The starting design is a 125-residue nanobody directed at a CBM20 domain-containing protein from Verrucomicrobiota.

Target sequence: MKKTTTKITKAASSSSRPAAARPARKAPAKKPAARTTSTKINATIDVGFGNTLYIRGEGPGLSWDRGLAMDCTADDQWTITISDAATPIVFKFLLNDTTWCAGNDYTVEPGGSTTVTPIF

Starting design: QVQLVETGGGLVQTGGSLRLSCKASGRTSGILRMGWFRQAPGKERDFVAKIFWGSGSTTYADSVKGRFTISRDNASNMVYLLMNNLKPEDTAVYYCAAQLRLPSGSRYPEPYVYWGQGTQVTVSS

Structure prediction before any mutation:
């Protein structure tokens, strides 16, 4: 009779499944390592000796309640890099984390770069 | 903590020259920029010149452009002010100042600007 043969043939398809379903699936290519999105925000302004430009906003590590000091690379050049943004970053600048710049909030797309000249 | 000591002040005639020096000591590895300021009797402290520590880029007050030169020596943590063609209105106490770099993302409750004790420059007619 053929029953036995048929069963064996099928068993091969089943499952011991090592890993079945899932398994399966076993190994589609591992998702690539997540790319780190690097977003650069620059300001061109000389705020005077002894003063520091801060940034507040919405984005990884940002908050509207407490600013982050920006890095000064020249008397009138300030920069900060935000890693892992998934949505647009919304931000404004402050002098010494106390005095807001004028105007509306700025935005930058994830992975983008922007340079602005804030007014105080 | 950074300590700043100015030297080189004194009495000089109109048209003369002086060279001020400022030695920075202590936690100097974080200096962002240094500068010279001056205060005449009864007046507020005025900006004179500044130098960005890394690049050596300089900025001067309009009243001293072409007469004064700021320079630095990173290895010795010195900043200098060469003052040429001095005028009576340059008479003041001259202060060295240092601004430290704040780490990105820091909150700043502590002083990061330091001042020297000053050195007197007197320009006579």
């Amino acid at each position: 009779m053929k029953k036995t043969t048929t069963k064996i043939t099928k068993a091969a398809s089943s499952s011991s499944r090592p890993a079945a379903a899932r398994p399966a699936r076993k190994a589609p290519a591992k998702k690539p390592a997540a790319r780190t999105t690097s977003t650069k925000i620059n300001a061109t302004i000389d705020v005077g000796f002894g003063n520091t430009l801060y940034i507040r906003g919405e984005g990884p590590g940002l908050s509207w309640d407490r600013g982050l000091a920006m890095d000064c690379t020249a008397d009138d050049q300030w920069t900060i890099t935000i890693s892992d943004a998934a949505t647009p970053i919304v931000f404004k600048f402050l002098l010494n984390d106390t005095t807001w710049c004028a105007g509306n909030d700025y935005t930058v797309e994830p992975g983008g770069s922007t340079t602005v000249t804030p007014i105080f | 903590q950074v300590q700043l000591v100015e030297t080189g002040g004194g009495l000089v005639q109109t048209g003369g020259s002086l060279r001020l020096s400022c030695k920075a000591s202590g936690r100097t590895s974080g200096i962002l920029r240094m500068g010279w300021f001056r205060q005449a009797p009864g007046k507020e402290r005025d900006f004179v010149a500044k130098i960005f520590w890394g690049s050596g880029s300089t900025t001067y007050a309009d009243s001293v452009k072409g007469r004064f030169t700021i320079s630095r020596d990173n290895a010795s943590n010195m900043v200098y002010l060469l003052m040429n063609n001095l005028k009576p209105e340059d008479t003041a106490v001259y202060y060295c100042a240092a601004q430290l770099r704040l780490p990105s993302g820091s909150r700043y409750p502590e002083p990061y600007v330091y001042w020297g004790q000053g050195t007197q420059v007197t320009v006579s007619s």

Residues are numbered sequentially along each chain, not by an antibody convention. All structures here are computed, and every outcome is judged from the predicted interface rather than measured.

The binder surrounds the target's loop residue F49 with R33, F37, K50, A97 and Q99. Nearby, its R33, K50 and R101 form salt bridges with target D75, D46 and D71, respectively. Binder F52 lies along target C72 to D75, while CDR3 reaches across G50, T52, A69 and R66.

The first design carries A97V, at the base of CDR3, where the alanine rests against target F49. According to the prediction, this variant binds far worse than its parent, the best design so far. It has no reliable pose. Valine's branched side chain may need more room than the aromatic ring leaves.

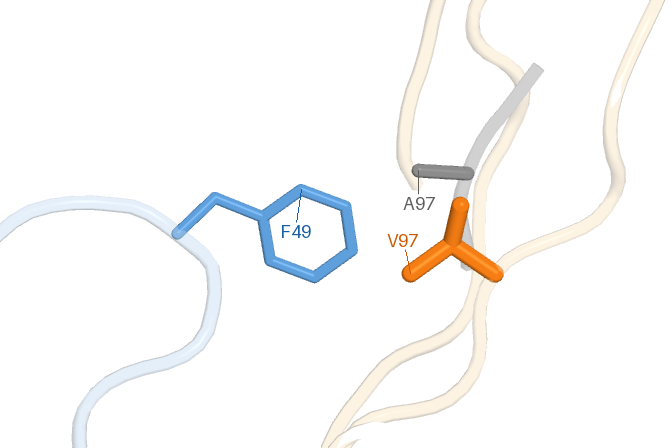
A97V is shown beside target F49, with the old side chain gray, the new one orange and target residues blue. These views use one predicted model apiece and draw its polar contacts as dashes; some don't hold up in repeat predictions, and the text doesn't count them.

F52Y and T59Y come together in CDR2, where F52 covers target C72 to D75 and T59 hydrogen-bonds to D75. The model says the pair greatly weakens the interface. No dependable pose emerges. Both side chains grow and could crowd D75, but their effects cannot be separated.

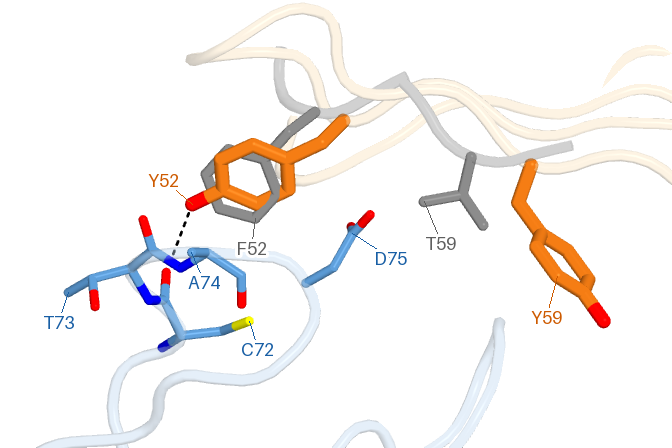
F52Y and T59Y are shown with target C72, T73, A74 and D75.

R101P replaces the CDR3 arginine that pairs with target D71 and hydrogen-bonds to the backbone of C72. Predicted binding for this variant is far weaker than the parent's, and its placement is uncertain. Proline can make neither side-chain interaction, and its ring may also distort the loop.

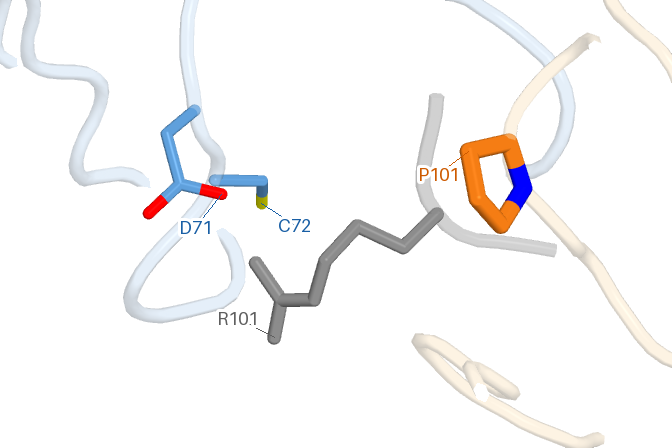
R101P, laid onto the parent's pose, is shown with target D71 and C72.

R101I puts isoleucine at the same position, opposite target D71 and C72. With it in place, the modelled binder appears to underperform the parent, again without a trustworthy pose. Since isoleucine lacks proline's backbone constraint, the likely common cause is loss of arginine's charge and hydrogen bonding.

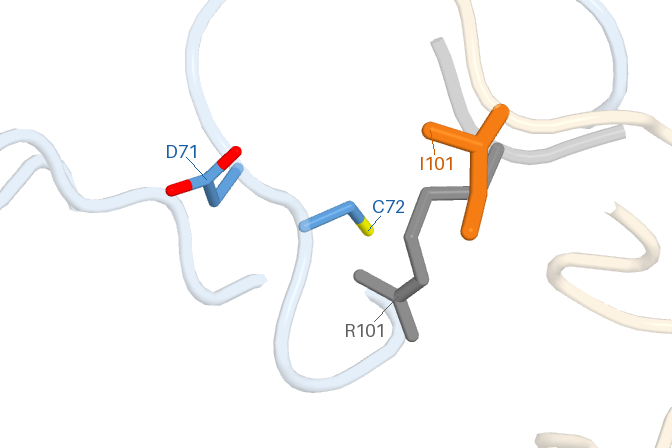
R101I is shown with target D71 and C72.

The next design combines G35L and Y112L. Binder G35 grazes target F49, while Y112 lies against G50 and hydrogen-bonds to G50, T52 and N96. Per the model, the pair probably impairs recognition severely, and the binder cannot be placed with confidence. Crowding near F49, loss of the tyrosine's hydrogen bonds, or both could be responsible.

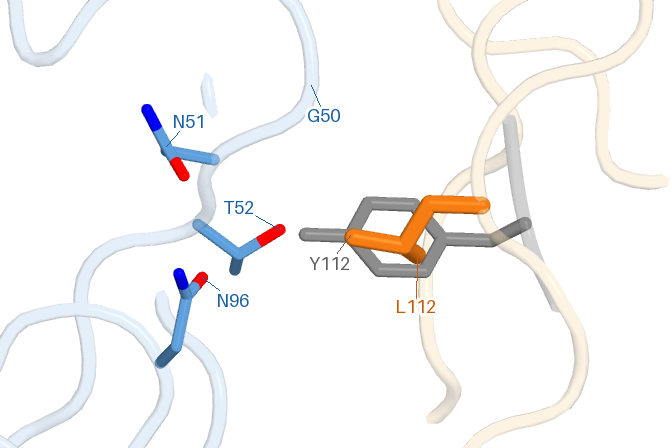
Y112L is shown with target G50, N51, T52 and N96.

E110K reverses the charge of a CDR3 residue that has no lasting contact with the target. Introduced into the binder, it improves predicted affinity, and this design becomes the parent. K110 only brushes target Y54, but binder R107 gains a hydrogen bond to the backbone of target G61, and the binder's Y108 backbone gains one to Y54. Binder Y112 loses a bond to T52. The benefit seems indirect, perhaps from CDR3 settling differently.

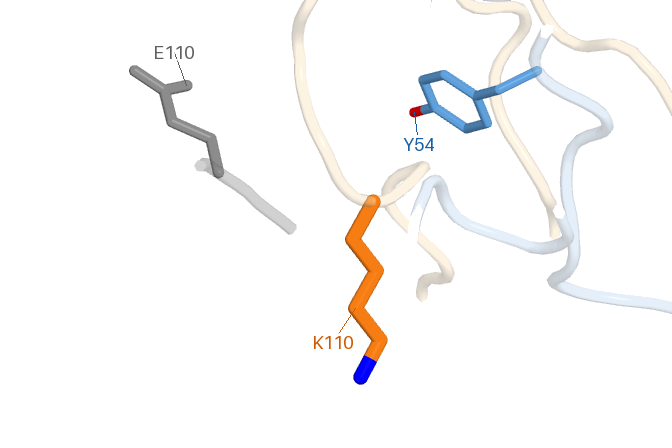
E110K is shown near target Y54, with the old binder laid onto the new pose.

G105Y adds a large ring to a CDR3 glycine whose backbone hydrogen-bonds to that of target A69. The variant is predicted to bind worse than the parent. The tyrosine reaches target I80 and bonds to the backbone of T81, but its bond to A69 is gone. Glycine's flexibility may allow a backbone pairing worth more than these new contacts.

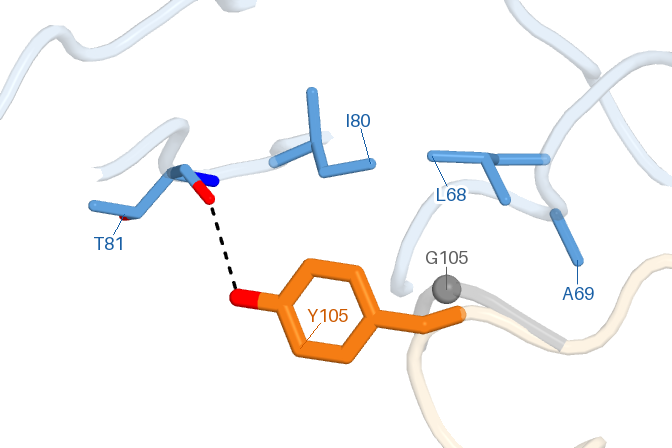
G105Y is shown with target L68, A69, I80 and T81.

R107H changes a CDR3 arginine that lies against target R66 and L68 and bonds to the backbones of G61 and R66. The model says it strengthens the interface, so it is carried forward. Histidine sits against target Y54, R66 and D97, hydrogen-bonding to the latter two. A compact, mostly neutral ring plausibly suits R66 better than another positive charge does.

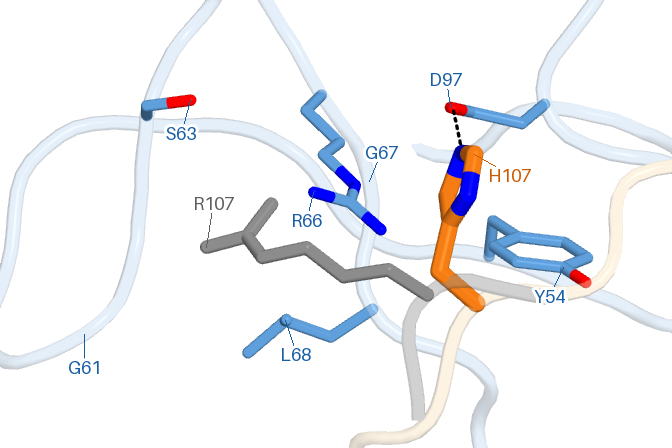
R107H is shown with target residues including Y54, G61, R66, L68 and D97.

G35V and Y108S are paired next. Binder G35 lightly touches target F49, and Y108 bonds through its backbone to target Y54. Computed binding is far weaker than the parent's. S108 keeps the backbone bond and V35 presses on F49, but binder K50 leaves F49 and pairs with D75. Binder F52 loses contact with D75, and H107 gives up its bond to D97 while gaining contact with L68. Valine may disturb the fit around F49, though removing the tyrosine ring could also matter.

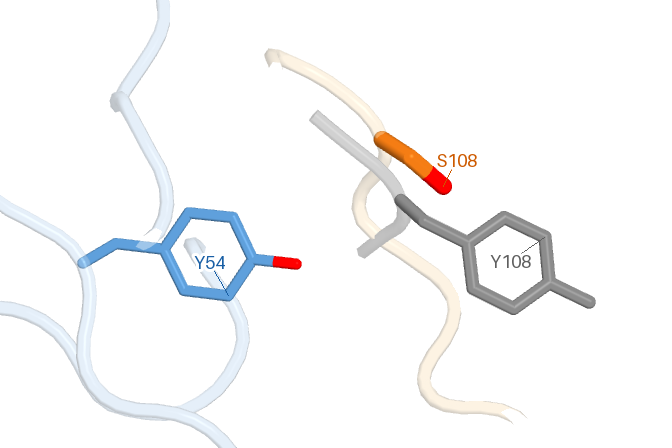
Y108S is shown with target Y54.

L32S alters the CDR1 leucine that rests on target C72. With serine there, the modelled binder appears to fall far short of the parent and finds no convincing pose. A small polar side chain probably cannot replace leucine's nonpolar cover over this strand.

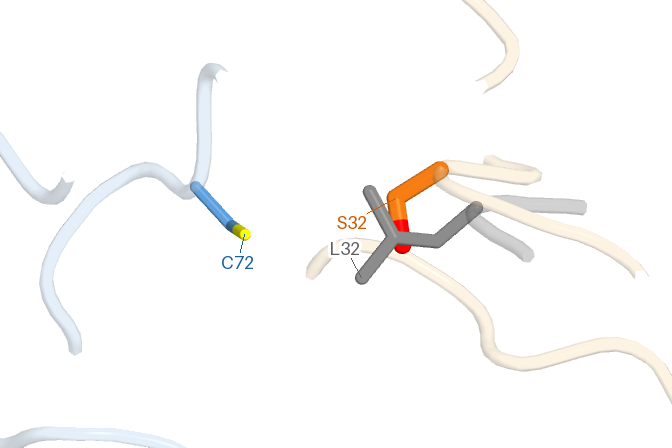
L32S is shown with target C72.

L102I and Y112D both fall in CDR3. L102 contacts target T52 and A69, while Y112 by now only skims G50. Per the model, the pair probably enhances recognition, and both mutations join the parent. I102 keeps the same partners, D112 makes no stable contact, and binder R33 loses its hydrogen bond to the backbone of target G48. These contacts do not explain the gain, and neither mutation can be credited alone.

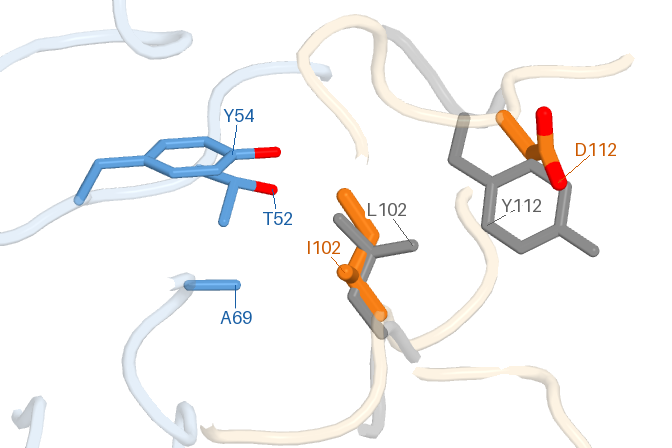
L102I and Y112D are shown with target T52, Y54 and A69.

P111L replaces a CDR3 proline that sits against target N51. It leaves predicted affinity badly compromised. The leucine contacts target T52 and W78, the pose shifts, and binder I102 comes away from T52 and A69, as does F52 from D75. Proline may hold the loop in a shape that keeps those residues seated.

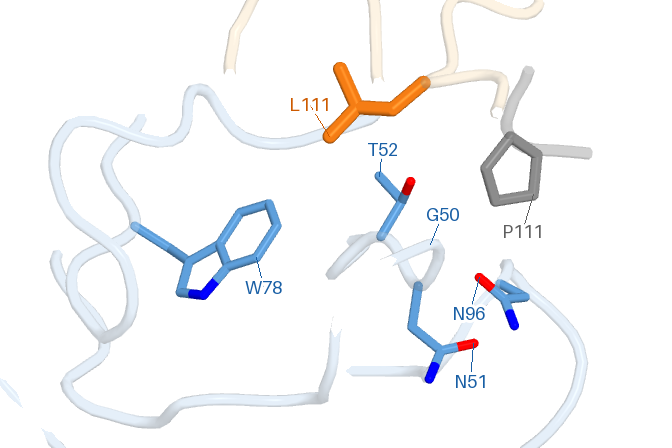
P111L is shown with target G50, N51, T52, W78 and N96.

S55D puts a negative charge on a CDR2 position with no consistent target contact. According to the prediction, this variant binds better than the parent, which it replaces. D55 just reaches target A74, while binder K50 goes from simple contact with target D75 to a salt bridge. The benefit may lie in that neighbouring adjustment.

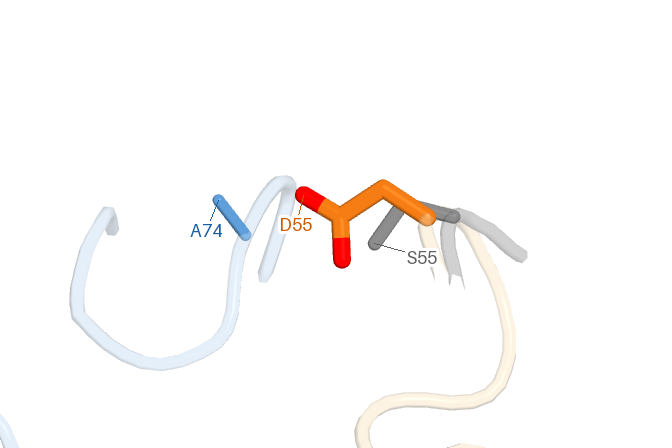
S55D is shown with target A74.

S106V changes a CDR3 serine whose backbone hydrogen-bonds to that of target A69. The model says the interface is about as strong as before, and the parent keeps its serine. Valine makes the same bond, which suggests that the main chain does the work here.

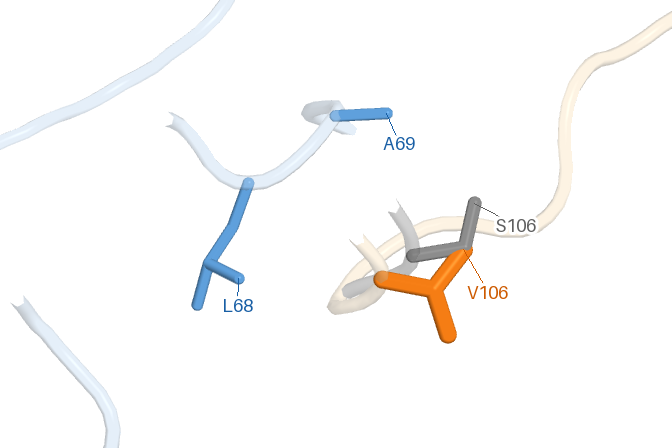
S106V is shown with target L68 and A69.

R33V and G35V come together in CDR1. R33 lies against target F49 and pairs with D75, while G35 scarcely meets F49. This variant's predicted binding is far weaker than the parent's. Both valines and binder V113 now touch F49, but K50 no longer does, and position 33 loses its salt bridge. Extra nonpolar contact apparently cannot make up for those losses.

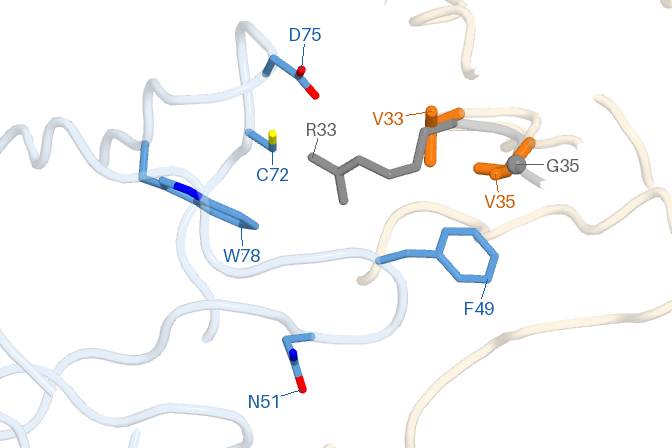
R33V and G35V are shown with target F49, N51, C72, D75 and W78.

G35Y changes only that glycine at the edge of target F49. With tyrosine in place, the modelled binder appears to underperform the parent. Binder Y35, V113 and W115 engage F49, while R33, K50 and Q99 release it. As may also happen with valine or leucine, added bulk here seems to disrupt the pocket that holds the ring.

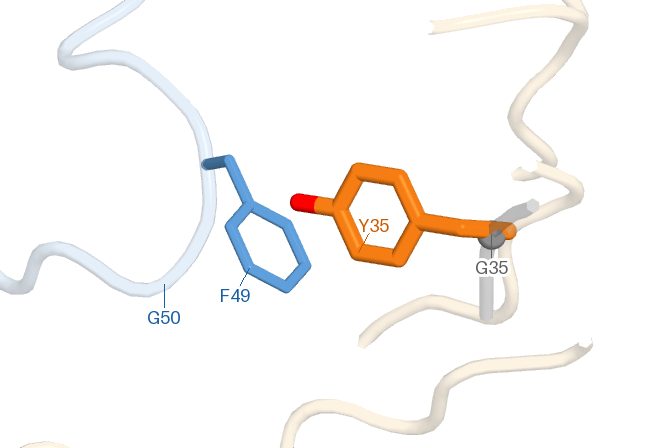
G35Y is shown with target F49 and G50.

The best design overall carries S55D, L102I, R107H, E110K and Y112D. It is predicted to bind far better than the start, with a confidently modelled interface.

Final design: QVQLVETGGGLVQTGGSLRLSCKASGRTSGILRMGWFRQAPGKERDFVAKIFWGDGSTTYADSVKGRFTISRDNASNMVYLLMNNLKPEDTAVYYCAAQLRIPSGSHYPKPDVYWGQGTQVTVSS

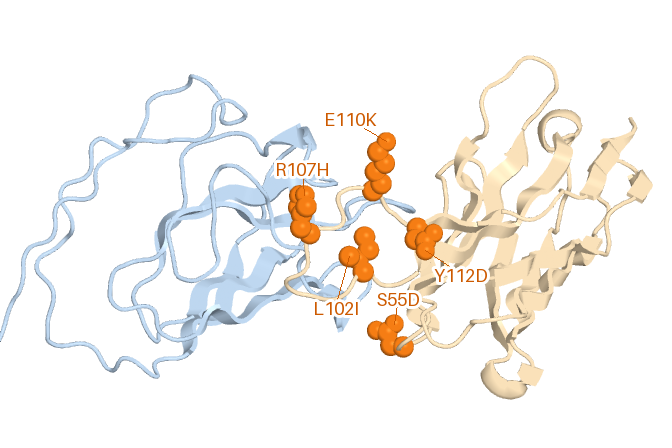
The final complex is shown with the target pale blue, the binder pale orange and the side chains that differ from the start as orange spheres.

The predictions favor a binder that cups target F49 with R33, F37, K50, A97 and Q99, keeping glycine at 35 and alanine at 97 to leave room. They favor positive side chains at binder positions 33, 50 and 101, facing target D46, D71 and D75, with T59 also bonding to D75. Nonpolar L32 and F52 cover the target strand around C72, and an aliphatic residue at 102 covers target T52 and A69.

In CDR3, the predictions favor G105, P111 and backbone hydrogen bonds to target A69 and Y54, with either serine or valine at 106. Histidine is preferred to arginine at 107, beside target R66. At the rim, binder D55 and K110 appear to help despite little direct contact. The changes to avoid are adding bulk around F49, removing salt bridges or nonpolar cover, and gaining new side-chain contacts at the expense of CDR3's existing fit.